Designing a minibinder for ribosomal protein uL30

The target is the large ribosomal subunit protein uL30 from Borreliaceae, possibly one domain of it: MENNRKIISKNNINVQVFLVRSLIGKLNKKVKVLKALGLNKIGDKKVHFLNESIKGMLNETINMILLSEVM

The starting design is an 86-residue helical minibinder: MSGAYKLLVEVAEKLLKDALKKGNEKAAKALAELIAAYKKLAAKEGEPDPDFEEDKKKFMKALKKEAKEKDKDPNEVLADFLKINL

Predicted structure:
Amino acid sequence: MENNRKIISKNNINVQVFLVRSLIGKLNKKVKVLKALGLNKIGDKKVHFLNESIKGMLNETINMILLSEVM
Amino acid sequence: MSGAYKLLVEVAEKLLKDALKKGNEKAAKALAELIAAYKKLAAKEGEPDPDFEEDKKKFMKALKKEAKEKDKDPNEVLADFLKINL
Repeated sequence: MENNRKIISKNNINVQVFLVRSLIGKLNKKVKVLKALGLNKIGDKKVHFLNESIKGMLNETINMILLSEVM
Repeated sequence: MSGAYKLLVEVAEKLLKDALKKGNEKAAKALAELIAAYKKLAAKEGEPDPDFEEDKKKFMKALKKEAKEKDKDPNEVLADFLKINL
């Protein structure tokens, strides 16, 4: 069982990102990052290839999402 | 602290309660394992903010919607998302 921070530290994997906290009332920077990840409402899910840019975006929003590694 | 792990654990606890009422032992066991796996991570998060309860309701609703669309139980939808870790 792996937490979000451990998953983000990996290389060359696909990760599924699951939005679990509302964007309402959050800092504009976090809202923009989540929308760029394709996440707009609670329950939205997207798969992303984990590169340095995506790692930075996930780190910015780490407390609003759940991650799992896609095999 | 946004409380993503606290939210996951609390949703899983609600689903566990329902599984026990229905006598669904397989679901109850899987949910108990999920709760145990994430409880330490949830404990490291700060106190839930005022929006936490509403977000928990929305997350449960999203799980139930996907479960209906896929002809599954909400616990299976949650387990499928986390199956790589369960």

All structures and binding effects here come from computation, not measurement.

The binder's first helix rests Tyr5 and Leu8 against target Leu66. Its third sets Phe59 against target Val20 and Ile42, and its fourth brings Phe81 to target Phe18. Binder Asp49 and Asp55 form salt bridges with target Arg21. Each variant makes replacements in the incumbent, the best binder so far.

Binder Ser2 hydrogen-bonds to target Arg21 and Asn63, while Tyr5 meets target Asn3, Asn4 and Leu66. Does introducing S2I/Y5N lower binding?

Prediction: No, it holds steady, and the incumbent stays. Ile2 keeps the Arg21 bond and Asn5 only grazes Leu66. A new backbone bond between binder Ala4 and target Asn63 may compensate.

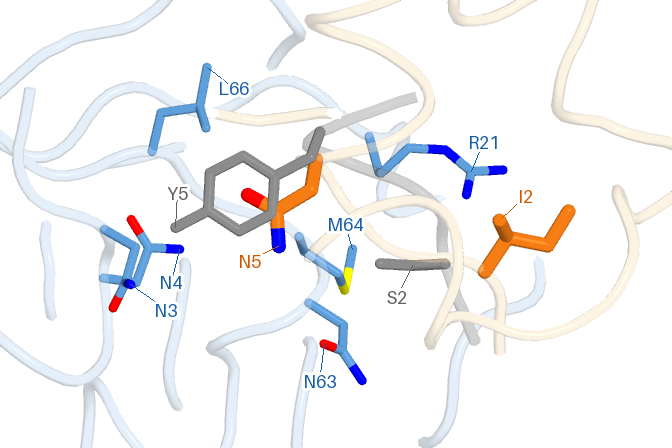
S2I/Y5N near target Asn4, Arg21 and Asn63, with old side chains gray, new ones orange and target residues blue. Throughout, dashed lines are the polar contacts of just the one model drawn; a bond that most other predictions lack is treated as absent in the text.

Binder Ser2 contacts target Arg21 and Asn63, and Leu8 meets target Leu66. Is S2P/L8F a good or bad idea?

Prediction: Bad; binding drops. Phe8 still meets Leu66, and Pro2 leans on Arg21 without serine's hydrogen bonds. Either replacement could be responsible.

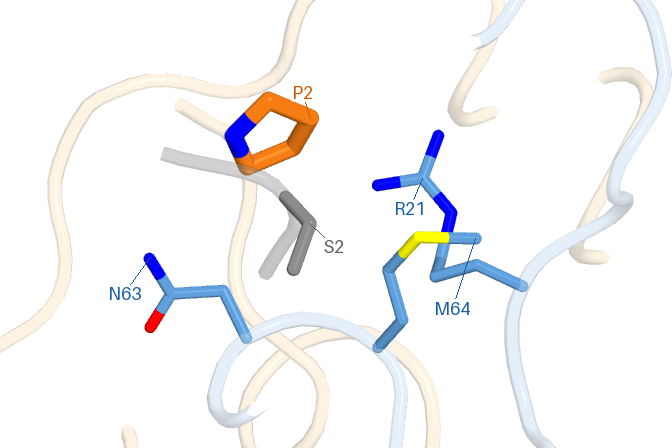
S2P beside target Arg21, Asn63 and Met64.

Binder Phe81 lies against target Phe18 and Lys45. Is F81L a favorable change?

Prediction: Neutral, so it is not kept. Leu81 retains Phe18, and its backbone bonds to target Gln16 and Ser68, perhaps offsetting the lost ring.

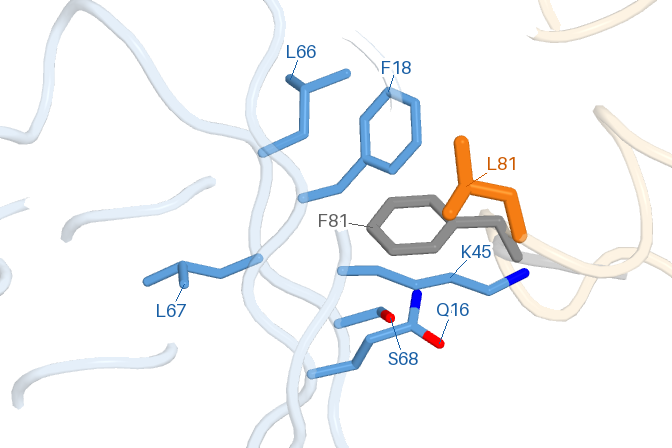
F81L with target Gln16, Phe18, Lys45 and Ser68.

Binder Phe59 presses against target Val20 and Ile42. Would F59V be worth keeping?

Prediction: Yes, binding improves greatly, and this becomes the incumbent. Val59 keeps both partners, binder Phe81 gains target Leu67 and Ser68, and binder Ala4 bonds to target Asn63's backbone. A smaller hydrophobic side chain may let the binder settle closer.

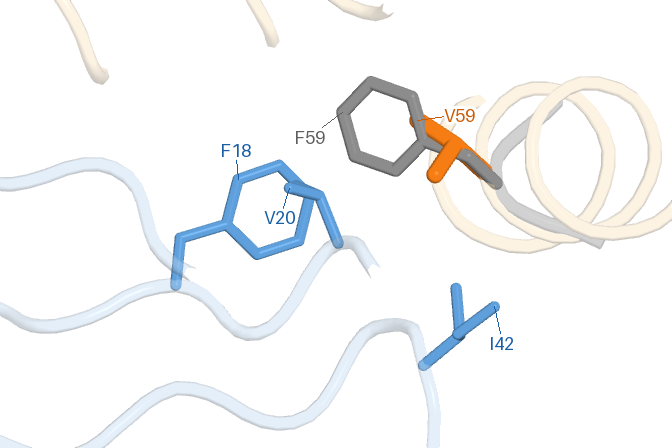
F59V facing target Phe18, Val20 and Ile42.

Binder Ala4 has that backbone bond, and Phe81 spans the target's strands around Phe18. Does A4F/F81M improve binding?

Prediction: No, it binds far worse. Phe4 reaches target Val20, Asn63 and Ile65, but Met81 covers less surface. The binder shifts and its Tyr5 leaves target Asn4 and Leu66, which may add to the cost.

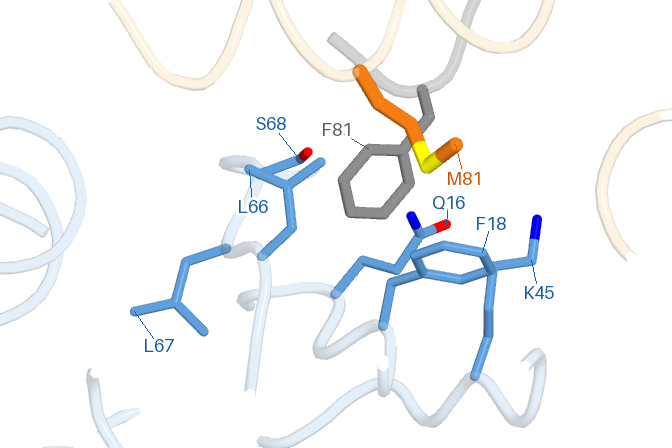
F81M near target Phe18, Leu66 and Ser68.

Binder Gly3 skims target Arg21 and Asn63, while Tyr38 contacts target Met1 and Glu2. Does G3Y/Y38R reduce binding?

Prediction: Yes, sharply. Tyr3 rests on Arg21, and Arg38 holds Met1 but not Glu2. Binder Asp55 loses its salt bridge to Arg21, possibly through crowding by tyrosine.

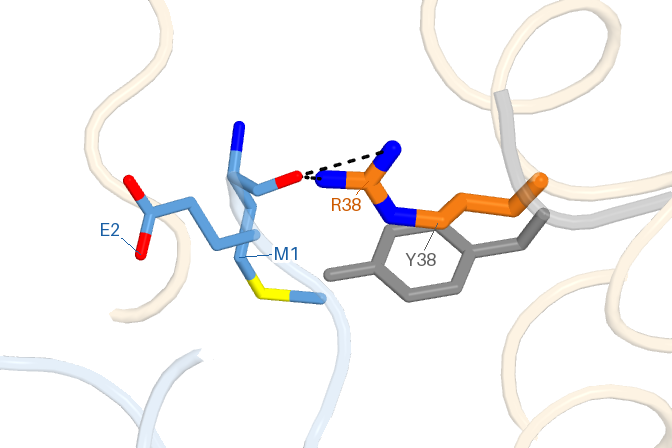
Y38R beside target Met1 and Glu2.

Binder Ala4 bonds to the backbone of target Asn63. Is A4F alone a good or bad idea?

Prediction: Bad; binding falls steeply. Phe4 touches target Val20 and Asn63, but the binder again shifts, pulling its Tyr5 off target Asn4 and Leu66. The ring seems hard to accommodate in this incumbent.

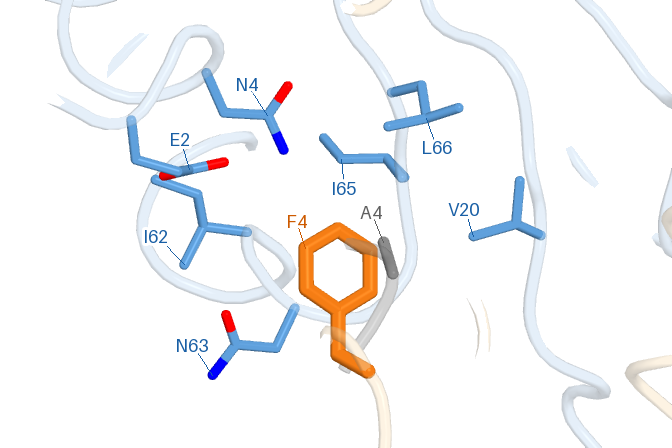
A4F among target Val20, Asn63 and Ile65.

Binder Lys70 has no lasting contact with the target. Is K70Q favorable?

Prediction: No, strongly unfavorable. Gln70 makes no lasting contact either. Binder Phe81 loses packing against target Gln16, Leu66 and Leu67, but the contacts do not explain why.

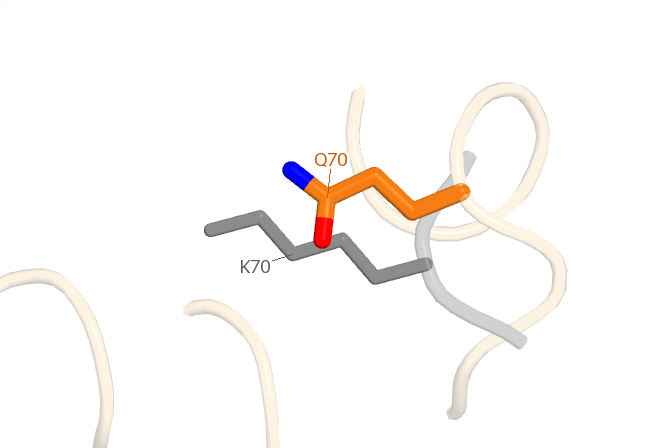
K70Q, with no target residue near enough to draw.

Binder Phe81 covers target Gln16, Phe18, Lys45 and Leu66 through Ser68. Would F81M alone be worth adopting?

Prediction: No, binding declines. Met81 makes backbone bonds to Gln16 and Ser68 but packs against Phe18 only. Leucine did the same harmlessly before F59V, perhaps because the ring then had less contact to lose.

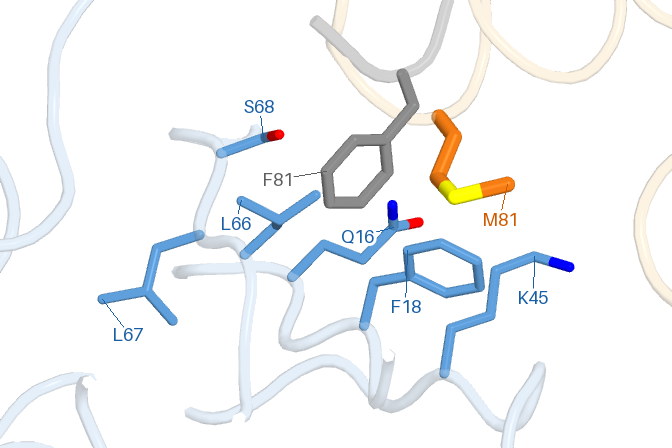
F81M with target Gln16, Phe18 and Ser68.

Binder Ser2 now rests against target Arg21, which Gly3 brushes. Does S2K/G3D strengthen binding?

Prediction: No, it is much weaker. Asp3 gains a salt bridge with Arg21, but Lys2 only grazes target Asn63, and binder Leu7 leaves target Val20. The new charge pair apparently cannot repay the lost packing.

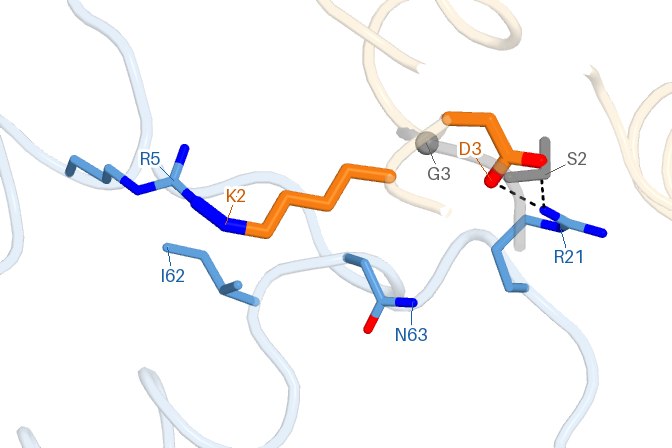
S2K/G3D near target Arg21 and Asn63, with the old binder overlaid on the new pose.

Binder Phe52 lightly touches target Arg21, and Phe81 covers the patch around target Phe18. Does F52S/F81H lower binding?

Prediction: Yes, severely. The binder cannot be placed reliably, so its new contacts are unknown. Making two hydrophobic positions polar may undermine the interface or the fold.

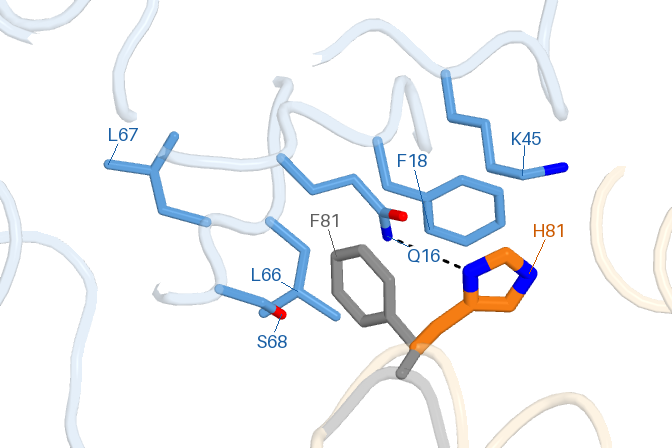
F81H with target Phe18, Lys45 and Leu66.

Binder Asp49 pairs with target Arg21, and Lys58 lies along target Ile42. Is D49E/K58E a good or bad idea?

Prediction: Bad; binding drops. Glu58 keeps Ile42, while Glu49 merely brushes target Arg21 and Lys26. The salt bridge may depend on side-chain length as well as charge.

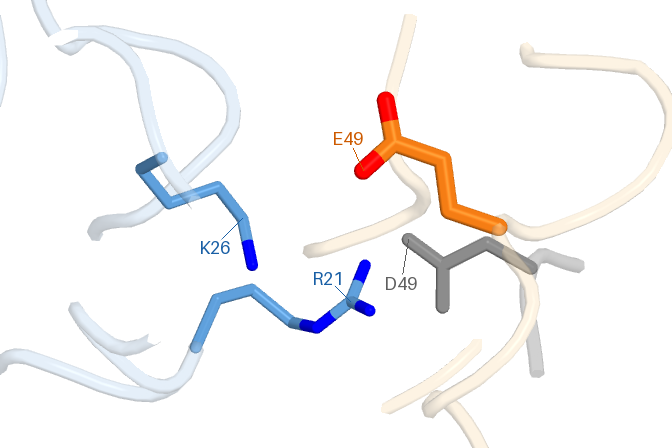
D49E beside target Arg21 and Lys26.

Binder Asp49 offers target Arg21 a negative charge. Is D49N favorable?

Prediction: No, highly unfavorable. Asn49 is similar in size but neutral, and scarcely contacts Arg21. The lost salt bridge is the likely cause.

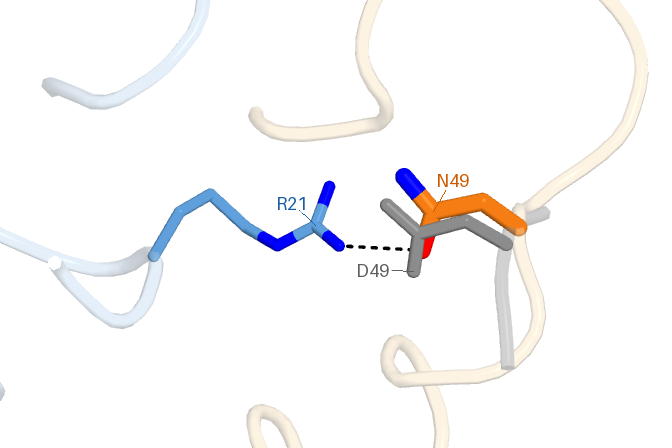
D49N beside target Arg21.

Binder Gly3 skims target Arg21 and Asn63, and Ala43 has no stable target partner. Would G3S/A43E be worth keeping?

Prediction: No, binding declines. Neither position changes its contacts, though binder Leu7 loses target Val20. That loss accompanies every Gly3 replacement, hinting at limited room, although none is tested alone.

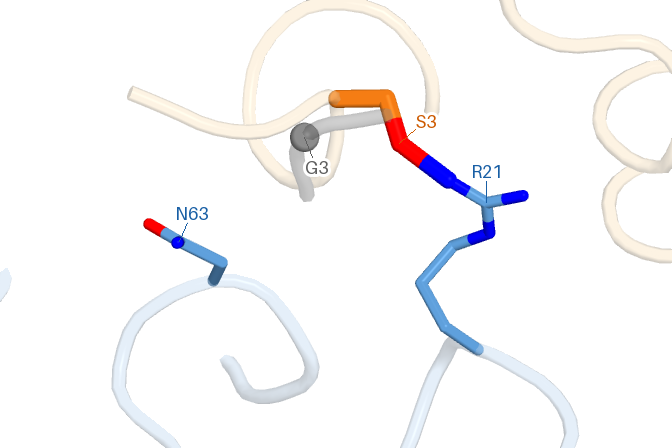
G3S near target Arg21 and Asn63.

Binder Leu63 sits against target Phe18. Does L63A improve binding?

Prediction: No, it is far worse, and no dependable arrangement emerges. Alanine is probably too short to cover Phe18 or support the binder's core.

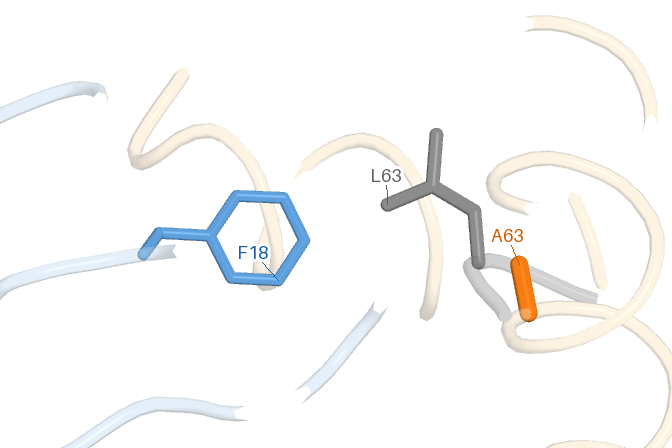
L63A opposite target Phe18.

Binder Leu7 touches target Val20, and Phe81 covers target Phe18 and its neighbors. Does L7K/F81Q reduce binding?

Prediction: Yes, drastically, and the binder's placement becomes uncertain. Charged or polar side chains probably suit these hydrophobic surfaces poorly.

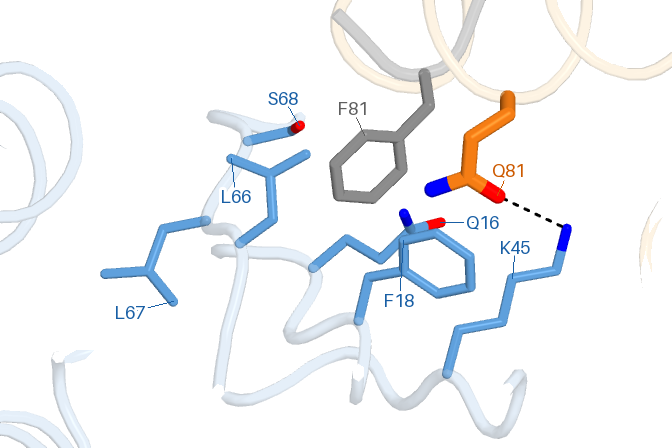
F81Q with target Phe18, Leu66 and Leu67.

Binder Ala4 bonds to target Asn63, while Ile84 now lacks a steady target contact. Is A4F/I84A a good or bad idea?

Prediction: Good; affinity rises, and this becomes the incumbent. The binder shifts, Phe4 nestles among target Arg5, Val20, Asn63, Met64 and Ile65, and Ala84 grazes target Ile7 and Leu67. Binder Glu69 gains a salt bridge with target Lys45. Since A4F alone fares badly, trimming residue 84 may permit a pose that suits the ring.

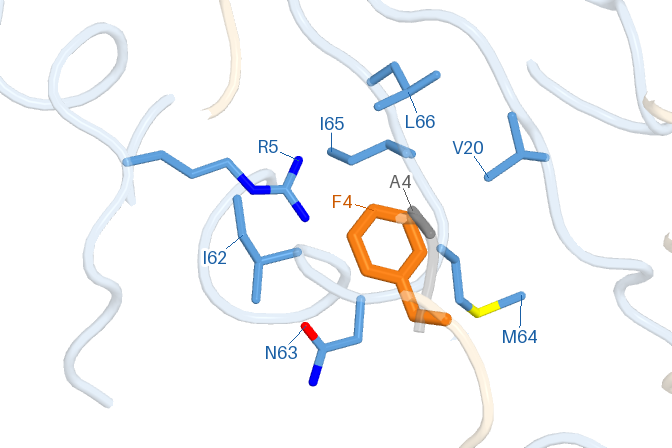
A4F among target Arg5, Val20, Asn63, Met64 and Ile65.

Binder Phe4 occupies that site around target Val20 and Met64. Is F4Q favorable?

Prediction: No, very unfavorable. Gln4 hydrogen-bonds to the backbone of target Ile62 and Ile65 but packs only against target Asn63, and binder Glu69 loses its salt bridge. Polar bonds seem a poor substitute for burying the ring.

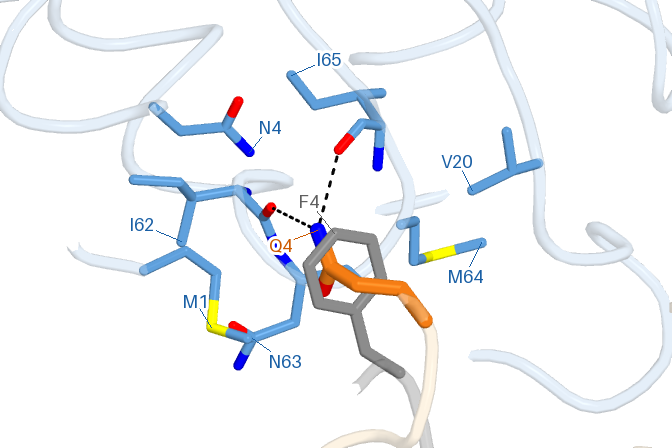
F4Q near target Ile62, Asn63 and Ile65.

The best design overall carries A4F/F59V/I84A and is predicted to bind far better than the start: MSGFYKLLVEVAEKLLKDALKKGNEKAAKALAELIAAYKKLAAKEGEPDPDFEEDKKKVMKALKKEAKEKDKDPNEVLADFLKANL

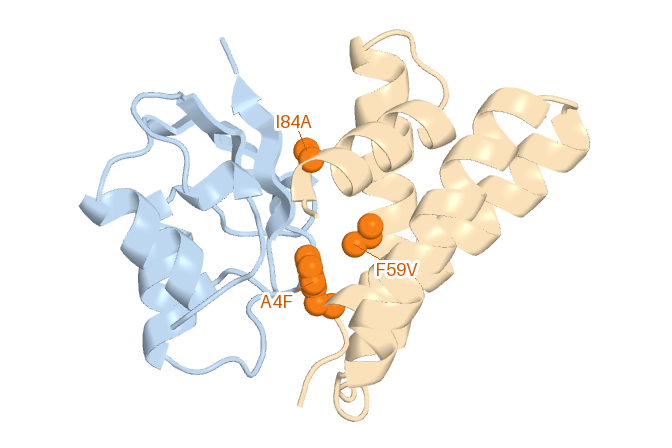
The final complex, with the target pale blue, the binder pale orange and the A4F/F59V/I84A side chains as orange spheres.

The predictions favor hydrophobic side chains of well-matched size. On the binder, that means a compact valine at 59 against target Val20, leucine at 8 against target Leu66, and phenylalanine at 81 over target Phe18 and Leu66. Phenylalanine at binder position 4 is favored only alongside alanine at 84.

They also favor acidic partners for the target's basic residues: binder Asp49 and Asp55 for target Arg21, and binder Glu66 and Glu69 for target Lys45. They argue against neutralizing binder Asp49, shortening Leu63 or putting glutamine at 4 or 70. Less certainly, because those replacements come in pairs, they discourage enlarging binder Gly3 or making positions 7, 52 and 81 polar.